Q: The target is bacterial gluconokinase: MGEGLRGAGGRSRAPTVIVVMGVSGSGKSTIGRSLAARLGWEYVEGDDFHPPRNIAKMRSGAPLGASDRRPWMDRLDAWIRSRLAEGRPGVLACSALKRDDRDRLAGDRADVAIVYLDGDRDLIARRMHARVGHFFDADLLDSQFRELEPPASDEDVLSVSVAGSPQVITDDIVAALTTSASDPPDPPHPSDPKGPATG
The starting minibinder is: LSSGKKITRKNGIRAVQMLLMQAFERGQPVPLKEVMDSIKEILDSAEDSGSEAVKKAYEKALELYKKGAPAIEILKSVIEELRKGQ

In silico complex, binder last:
């Protein structure tokens, strides 16, 4: 087992959709892209699914409330359902701080996995300070942690510490979520088309 | 369409700081046009949108944008200018 993993990591099947969640600054986009690249999967930013009304409110400086999040979650859920229906795997980066939102995205669907980037508040604050200096507002990070409903022990969520490098974190996630039922296929030869497996 | 709702200088700074946090989270180049549109909407909504600090904030943001500066640098410059006179 890789260091920094907690939760229900022994899945019986590889998921079709992985949702990478956590507070702002936890590395959702970095890890989500790394994970998608490693798996050869599509990657989407959850924030890109906001309806135009939410975008207009954010641009005016107005905060988003629960009623704003509902249609956003509906769009994310629709994307997830399309992946599952088509068998086309994907990674979604979404804060998903509220349990109701996580239930909306994963629910009882065993082929949707949620990965929680479990970051210490002070570690995340130090990382943000290193990049953006005195422009960082700790109150904004604190509000993220106040909004966060950490995954409960009865949730099927893989918790991963953000203390390691992106490569290590990605390796740990892949190992935990894609326990092999068979050997990986040989990489394709540059001159060979991808074909059915032969014994 | 303008909402007619105005925001304080403090809330404008917080809105730009939220954009900065989002840019940091993404960790790769964000669409700069969208960043500039968001900056303009925030600054136009300010109660003191005609002030020197607000005008200078947009002027510096636009200057950096034309030079191809990263989103984080543009957003920092806006916060810096808005803090003058606080």
């Amino acid at each position: 087992m890789g260091e920094g993993l907690r939760g229900a990591g022994g899945r019986s099947r590889a998921p079709t959709v992985i949702v990478v969640m956590g507070v702002s600054g936890s590395g959702k986009s970095t890890i989500g892209r790394s994970l998608a690249a490693r798996l050869g999967w599509e990657y989407v930013e959850g924030d890109d699914f906001h309806p135009p009304r939410n975008i207009a409110k954010m641009r005016s400086g107005a905060p988003l409330g629960a009623s704003d999040r509902r249609p956003w979650m509906d769009r994310l859920d629709a994307w997830i359902r399309s992946r599952l229906a088509e068998g086309r795997p994907g990674v979604l980066a979404c804060s998903a701080l509220k349990r109701d939102d996580r239930d909306r995205l994963a629910g009882d669907r065993a082929d949707v996995a949620i990965v929680y980037l479990d970051g210490d508040r002070d570690l995340i604050a130090r990382r943000m300070h290193a990049r953006v200096g005195h422009f960082f507002d700790a109150d904004l990070l604190d509000s993220q942690f106040r909004e966060l409903e950490p995954p409960a022990s009865d949730e099927d969520v893989l918790s991963v510490s953000v203390a390691g490098s992106p490569q290590v974190i990605t390796d740990d996630i892949v190992a935990a979520l894609t326990t092999s039922a068979s050997d990986p296929p040989d990489p394709p030869h540059p001159s060979d088309p991808k074909g059915p497996a032969t014994g | 369409l303008s909402s007619g709702k105005k925001i304080t200088r403090k809330n404008g700074i917080r809105a730009v700081q939220m954009l900065l946090m989002q840019a940091f989270e993404r960790g790769q180049p964000v669409p700069l046009k969208e960043v500039m549109d968001s900056i303009k909407e925030i600054l136009d909504s300010a109660e003191d949108s005609g002030s020197e600090a607000v005008k200078k904030a947009y002027e510096k943001a636009l200057e950096l944008y034309k030079k191809g500066a990263p989103a984080i640098e543009i957003l920092k410059s806006v916060i810096e200018e808005l803090r003058k006179g606080q």

A: All structures and outcomes here come from computation, not experiment.

Q: The binder's E25 hydrogen-bonds to the target's backbone at G25, S26, K28 and S29 and salt-bridges K28, while binder S45 and E80 make little or no contact. How does E25Y+S45L+E80I compare with the parent sequence?

A: Its predicted affinity falls far short, and its placement is uncertain. Tyrosine probably cannot replace a carboxylate held by that loop, though the other substitutions may contribute.

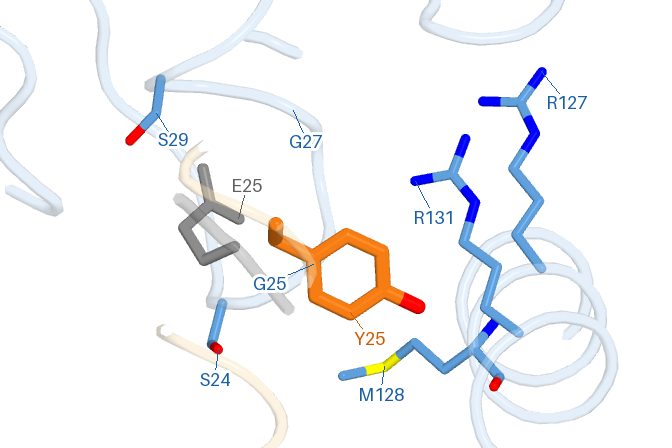
E25Y near target S24, G25 and S29, with the old side chain gray, the new one orange and target residues blue. Throughout, dashed lines are the polar contacts of just the one model drawn; the text follows the consensus of the predictions, so the two can differ.

Q: M21 nestles against target S24, M128, L140 and L141, and I79 against target F135. Does M21F+I79L weaken or strengthen association?

A: It weakens it in the prediction, leaving no reliable pose. A rigid ring may fit that pocket less well than flexible methionine.

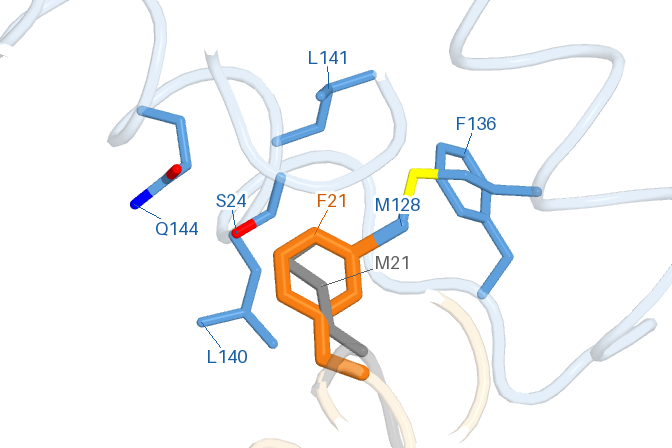
M21F among target S24, M128, L140 and L141.

Q: Besides M21 in its pocket, E41 salt-bridges target R59, and K76 lies against target V132 and F135. Does M21T+E41R+K76R hurt binding?

A: Yes, predicted binding suffers badly, and the pose is doubtful. Threonine may underfill the pocket, and arginine at 41 could repel R59.

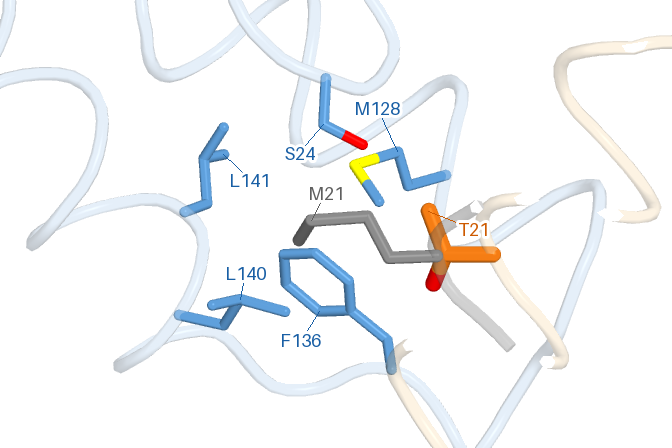
M21T with target S24, M128 and L140.

Q: Q22 grazes target M58, F24 rests on target M128 and R131, and I79 on F135. Is Q22W+F24T+I79Q a poorer binder?

A: Yes, a far poorer one by prediction, without a dependable arrangement. Lost hydrophobic contact or tryptophan's bulk could be responsible.

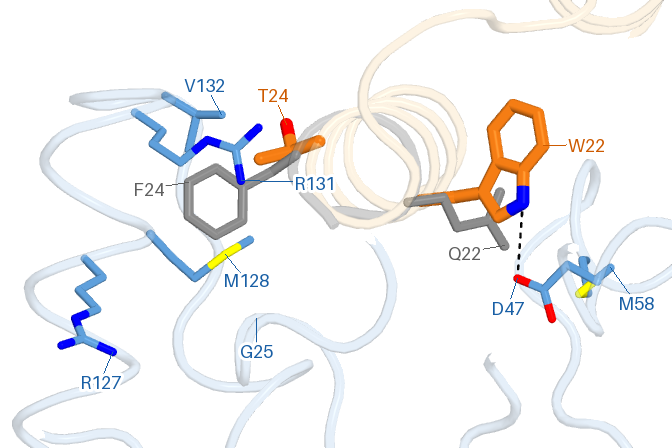
F24T and Q22W with target M58, M128 and R131.

Q: R26 salt-bridges target E45 and D48, and its backbone hydrogen-bonds to target R33; I72 has no steady partner. Is R26H+I72R better, worse or equivalent?

A: Far worse, as modelled, with the pose unresolved. Histidine, shorter and mostly neutral, probably serves the acidic pair poorly.

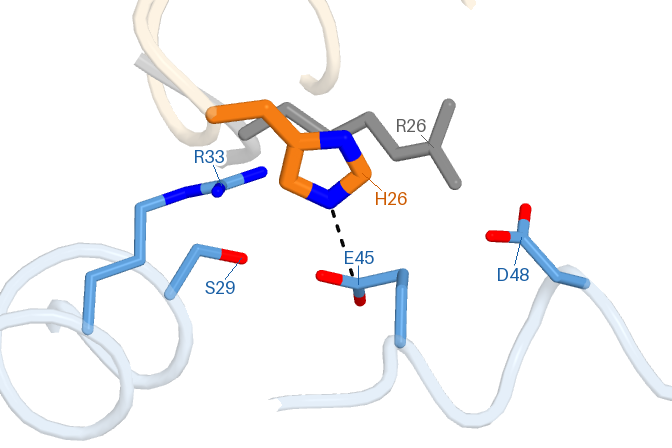
R26H near target R33, E45 and D48.

Q: F24 covers target M128 and R131, while D37 just brushes target R59 and E80 target F135. How does F24S+D37S+E80D compare?

A: It closely matches the parent sequence in predicted affinity. The new serine at 24 keeps only R131, S37 has no steady contact, and D80 leans on F135. Binder M21 trades target L141 for F136, and E25 loses a backbone hydrogen bond. The ring at 24 appears dispensable here, but the variant is not kept.

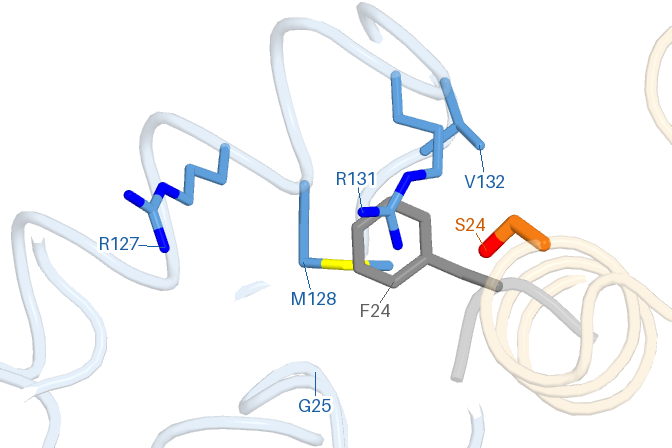
F24S beside target M128 and R131.

Q: I42 hardly reaches target R59, and K76 lies on target V132 and F135. Does I42V+K76R weaken or strengthen association?

A: It is predicted to weaken it, with no trustworthy pose. The contacts do not explain why such conservative substitutions cost anything.

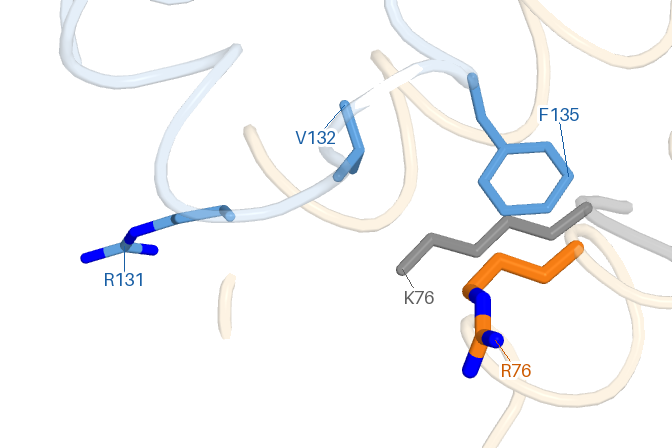
K76R near target V132 and F135.

Q: R14 pairs with target D137 and touches L140, R26 pairs with target E45 and D48, and E80 skims F135. Does R14A+R26M+E80Y hurt binding?

A: Yes, computed binding suffers, and the docking is unsure. Removing both arginines plausibly leaves three target carboxylates without partners.

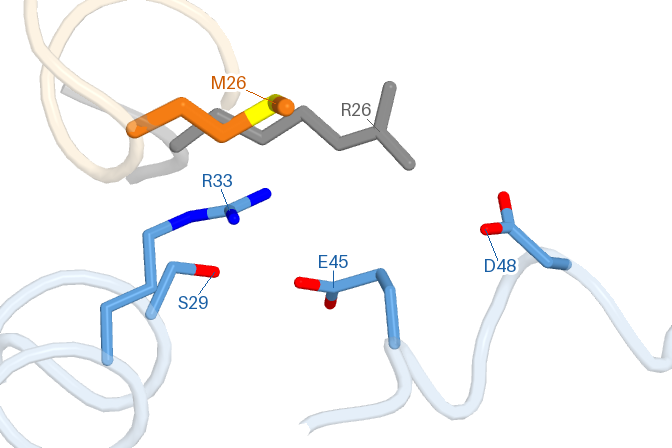
R26M near target E45 and D48.

Q: I7 grazes target S60, E41 pairs with target R59, and K76 contacts V132 and F135. Is I7T+E41L+K76R a poorer binder?

A: Yes, it is predicted to be poorer, with an unsettled pose. Leucine cannot form the salt bridge, though K76R recurs in weaker variants and may share the blame.

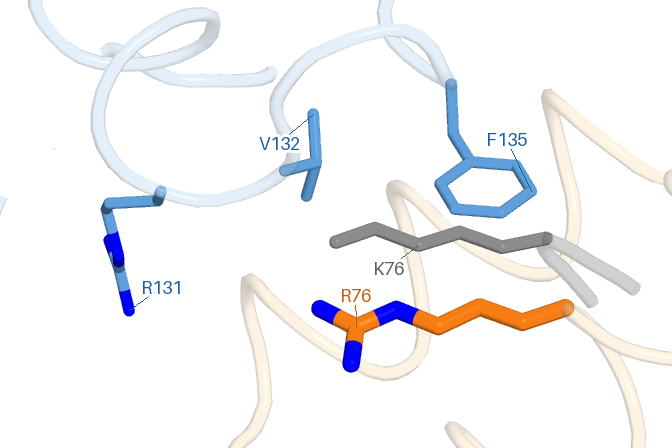
K76R with target R131, V132 and F135.

Q: E25 grips the target's G25 to S29 stretch, K76 meets V132 and F135, and R83 hydrogen-bonds to target H134's backbone. Is E25R+K76E+R83A better, worse or equivalent?

A: Far worse in the prediction, and not reliably placed. Arginine likely clashes electrostatically with target K28, while alanine forfeits the H134 bond.

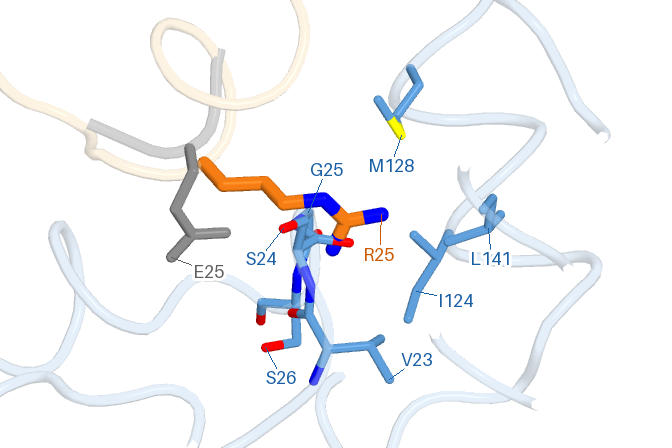
E25R, laid onto the parent's pose, near target S24, G25 and S26.

Q: R26 bridges target E45 and D48, I72 lacks steady contact, and I79 touches F135. How does R26H+I72V+I79L compare?

A: Its expected affinity is much lower, and its pose uncertain. Both R26H variants fare badly, implicating histidine without isolating it.

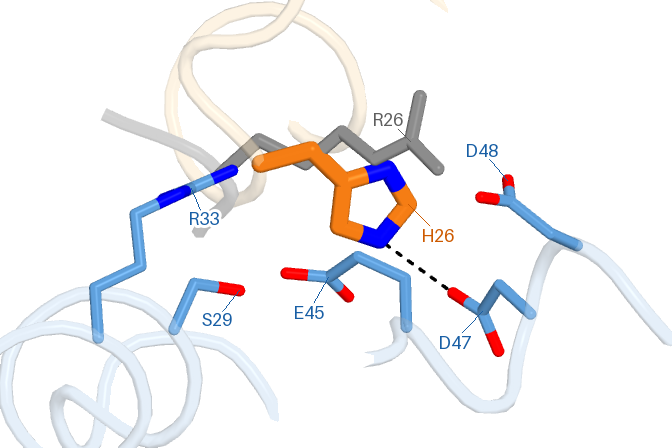
R26H with target E45, D47 and D48.

Q: A15 has no regular target contact, and K76 sits against target V132 and F135. Does A15K+K76L weaken or strengthen association?

A: It sharply weakens modelled association, with no convincing pose. Branched leucine may fit poorly, or lysine may disturb the binder's first helix; the contacts cannot decide.

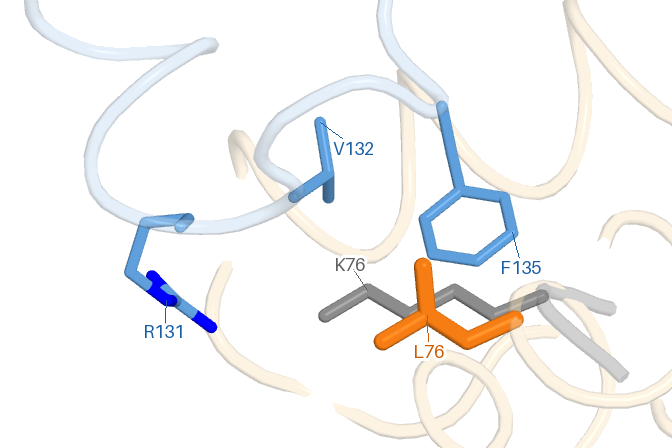
K76L, laid onto the parent's pose, near target V132 and F135.

Q: F24 rests on target M128 and R131, E25 holds the target's G25 to S29 stretch, and P29 has no steady partner. Does F24Y+E25D+P29N hurt binding?

A: No, it is predicted to help, and this becomes the parent sequence. Y24 keeps both contacts and adds target G25. D25 loses the K28 salt bridge but hydrogen-bonds to target S24, G25's backbone and, through its own backbone, S29. N29 takes over binder Q28's contact with target R33. The shorter acid may suit the loop better, but the three share the credit.

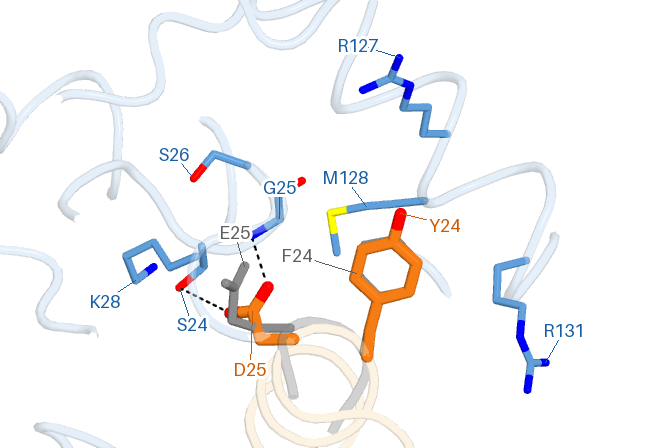
E25D and F24Y with target S24, G25, M128 and R131.

Q: M18 touches target L140, and K76 touches V132 and F135. Is M18V+K76M a poorer binder than the new parent sequence?

A: No, it is a better binder by prediction and is carried forward. V18 and M76 keep the same partners. Methionine may offer lysine's unbranched reach without a charge beside hydrophobic residues, though valine could also contribute.

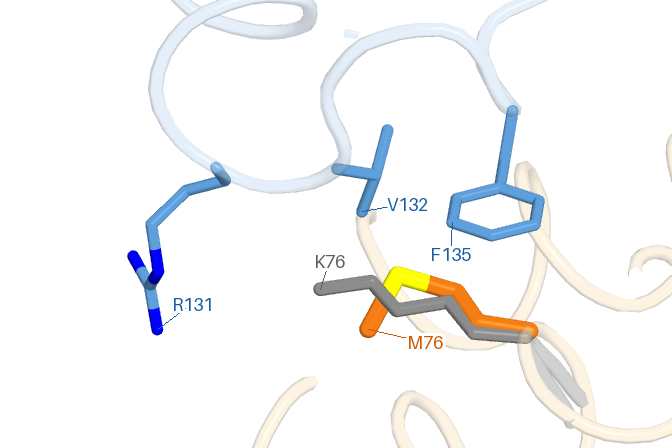
K76M beside target V132 and F135.

Q: Q17 hydrogen-bonds to target F135's backbone and touches D137; Y24 covers target G25, M128 and R131. Is Q17F+Y24I better, worse or equivalent?

A: Far worse, as computed, with a doubtful pose. Phenylalanine cannot make that hydrogen bond, and isoleucine may fit less well than tyrosine.

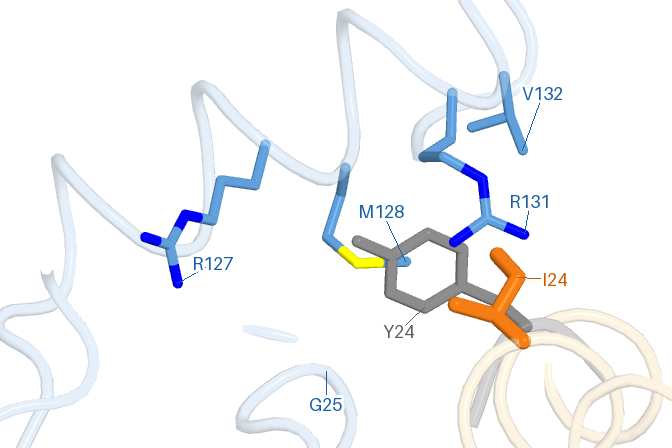
Y24I near target G25, M128 and R131.

Q: M21 fills the pocket at target M128, S38 hydrogen-bonds to target R59, and M76 lies on V132 and F135. How does M21I+S38R+M76D compare?

A: It falls far below the parent sequence in predicted affinity, with no clear pose. Branching in the pocket, a positive charge by R59 and an acid on a hydrophobic patch are all plausible causes.

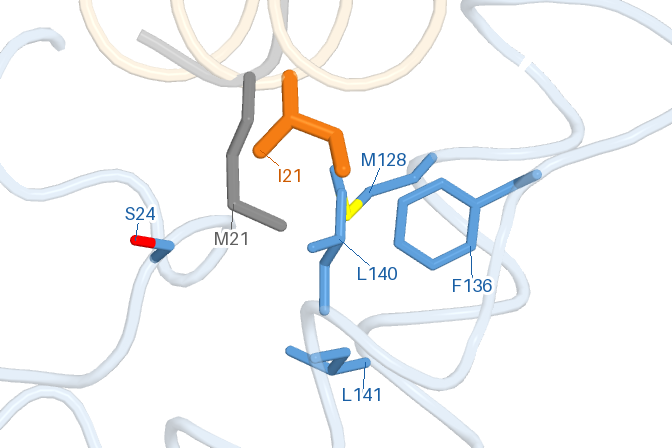
M21I among target M128, L140 and L141.

Q: Y24 contacts target G25, M128 and R131, and E41 salt-bridges target R59. Does Y24L+E41K weaken or strengthen association?

A: It weakens predicted association. L24 keeps R131 and gains V132 but loses G25 and M128. Binder S38 now presses against R59, and K41 brings a like charge close to it, so repulsion probably contributes.

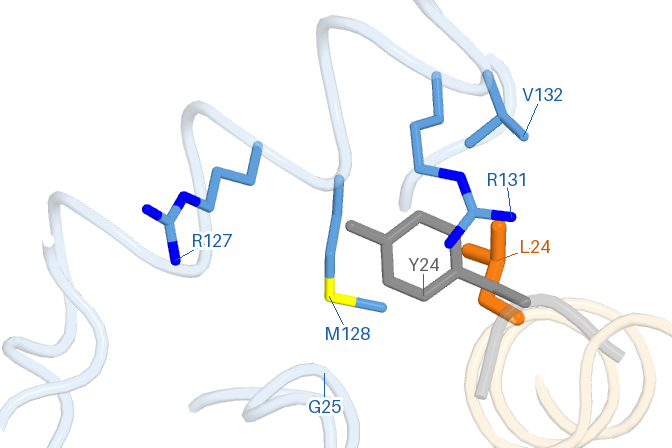
Y24L with target M128, R131 and V132.

Q: Which design is best overall?

A: The one carrying M18V+F24Y+E25D+P29N+K76M, which has a confidently modelled interface and is predicted to bind far better than the start: LSSGKKITRKNGIRAVQVLLMQAYDRGQNVPLKEVMDSIKEILDSAEDSGSEAVKKAYEKALELYKKGAPAIEILMSVIEELRKGQ

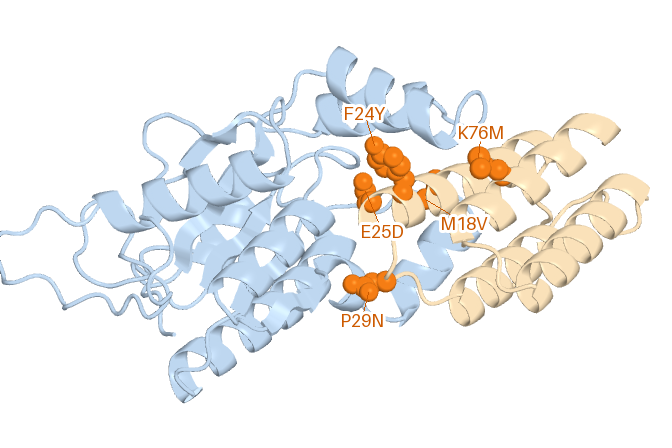
The final complex, with the target pale blue, the binder pale orange and the substituted side chains as orange spheres.

Q: What does this target want from a binder?

A: The predictions favor a hydrophobic core of contacts: flexible M21 against target M128, L140 and L141, V18 on L140, and L20, M76 and I79 on the V132 and F135 patch. Tyrosine does well at 24, although one variant tolerates serine.

Around that core, they favor an acid at 25, aspartate in the best design, for the target loop at S24 and G25. Binder R14 and R26 pair with target D137 and D48, E41 pairs with target R59, and Q17 and R83 hydrogen-bond to the backbone of target F135 and H134.

They disfavor replacing M21 or R26, tyrosine or arginine at 25, positive charge facing R59, and arginine, leucine or an acid at 76. Because every variant combines substitutions, each single-position preference remains an inference.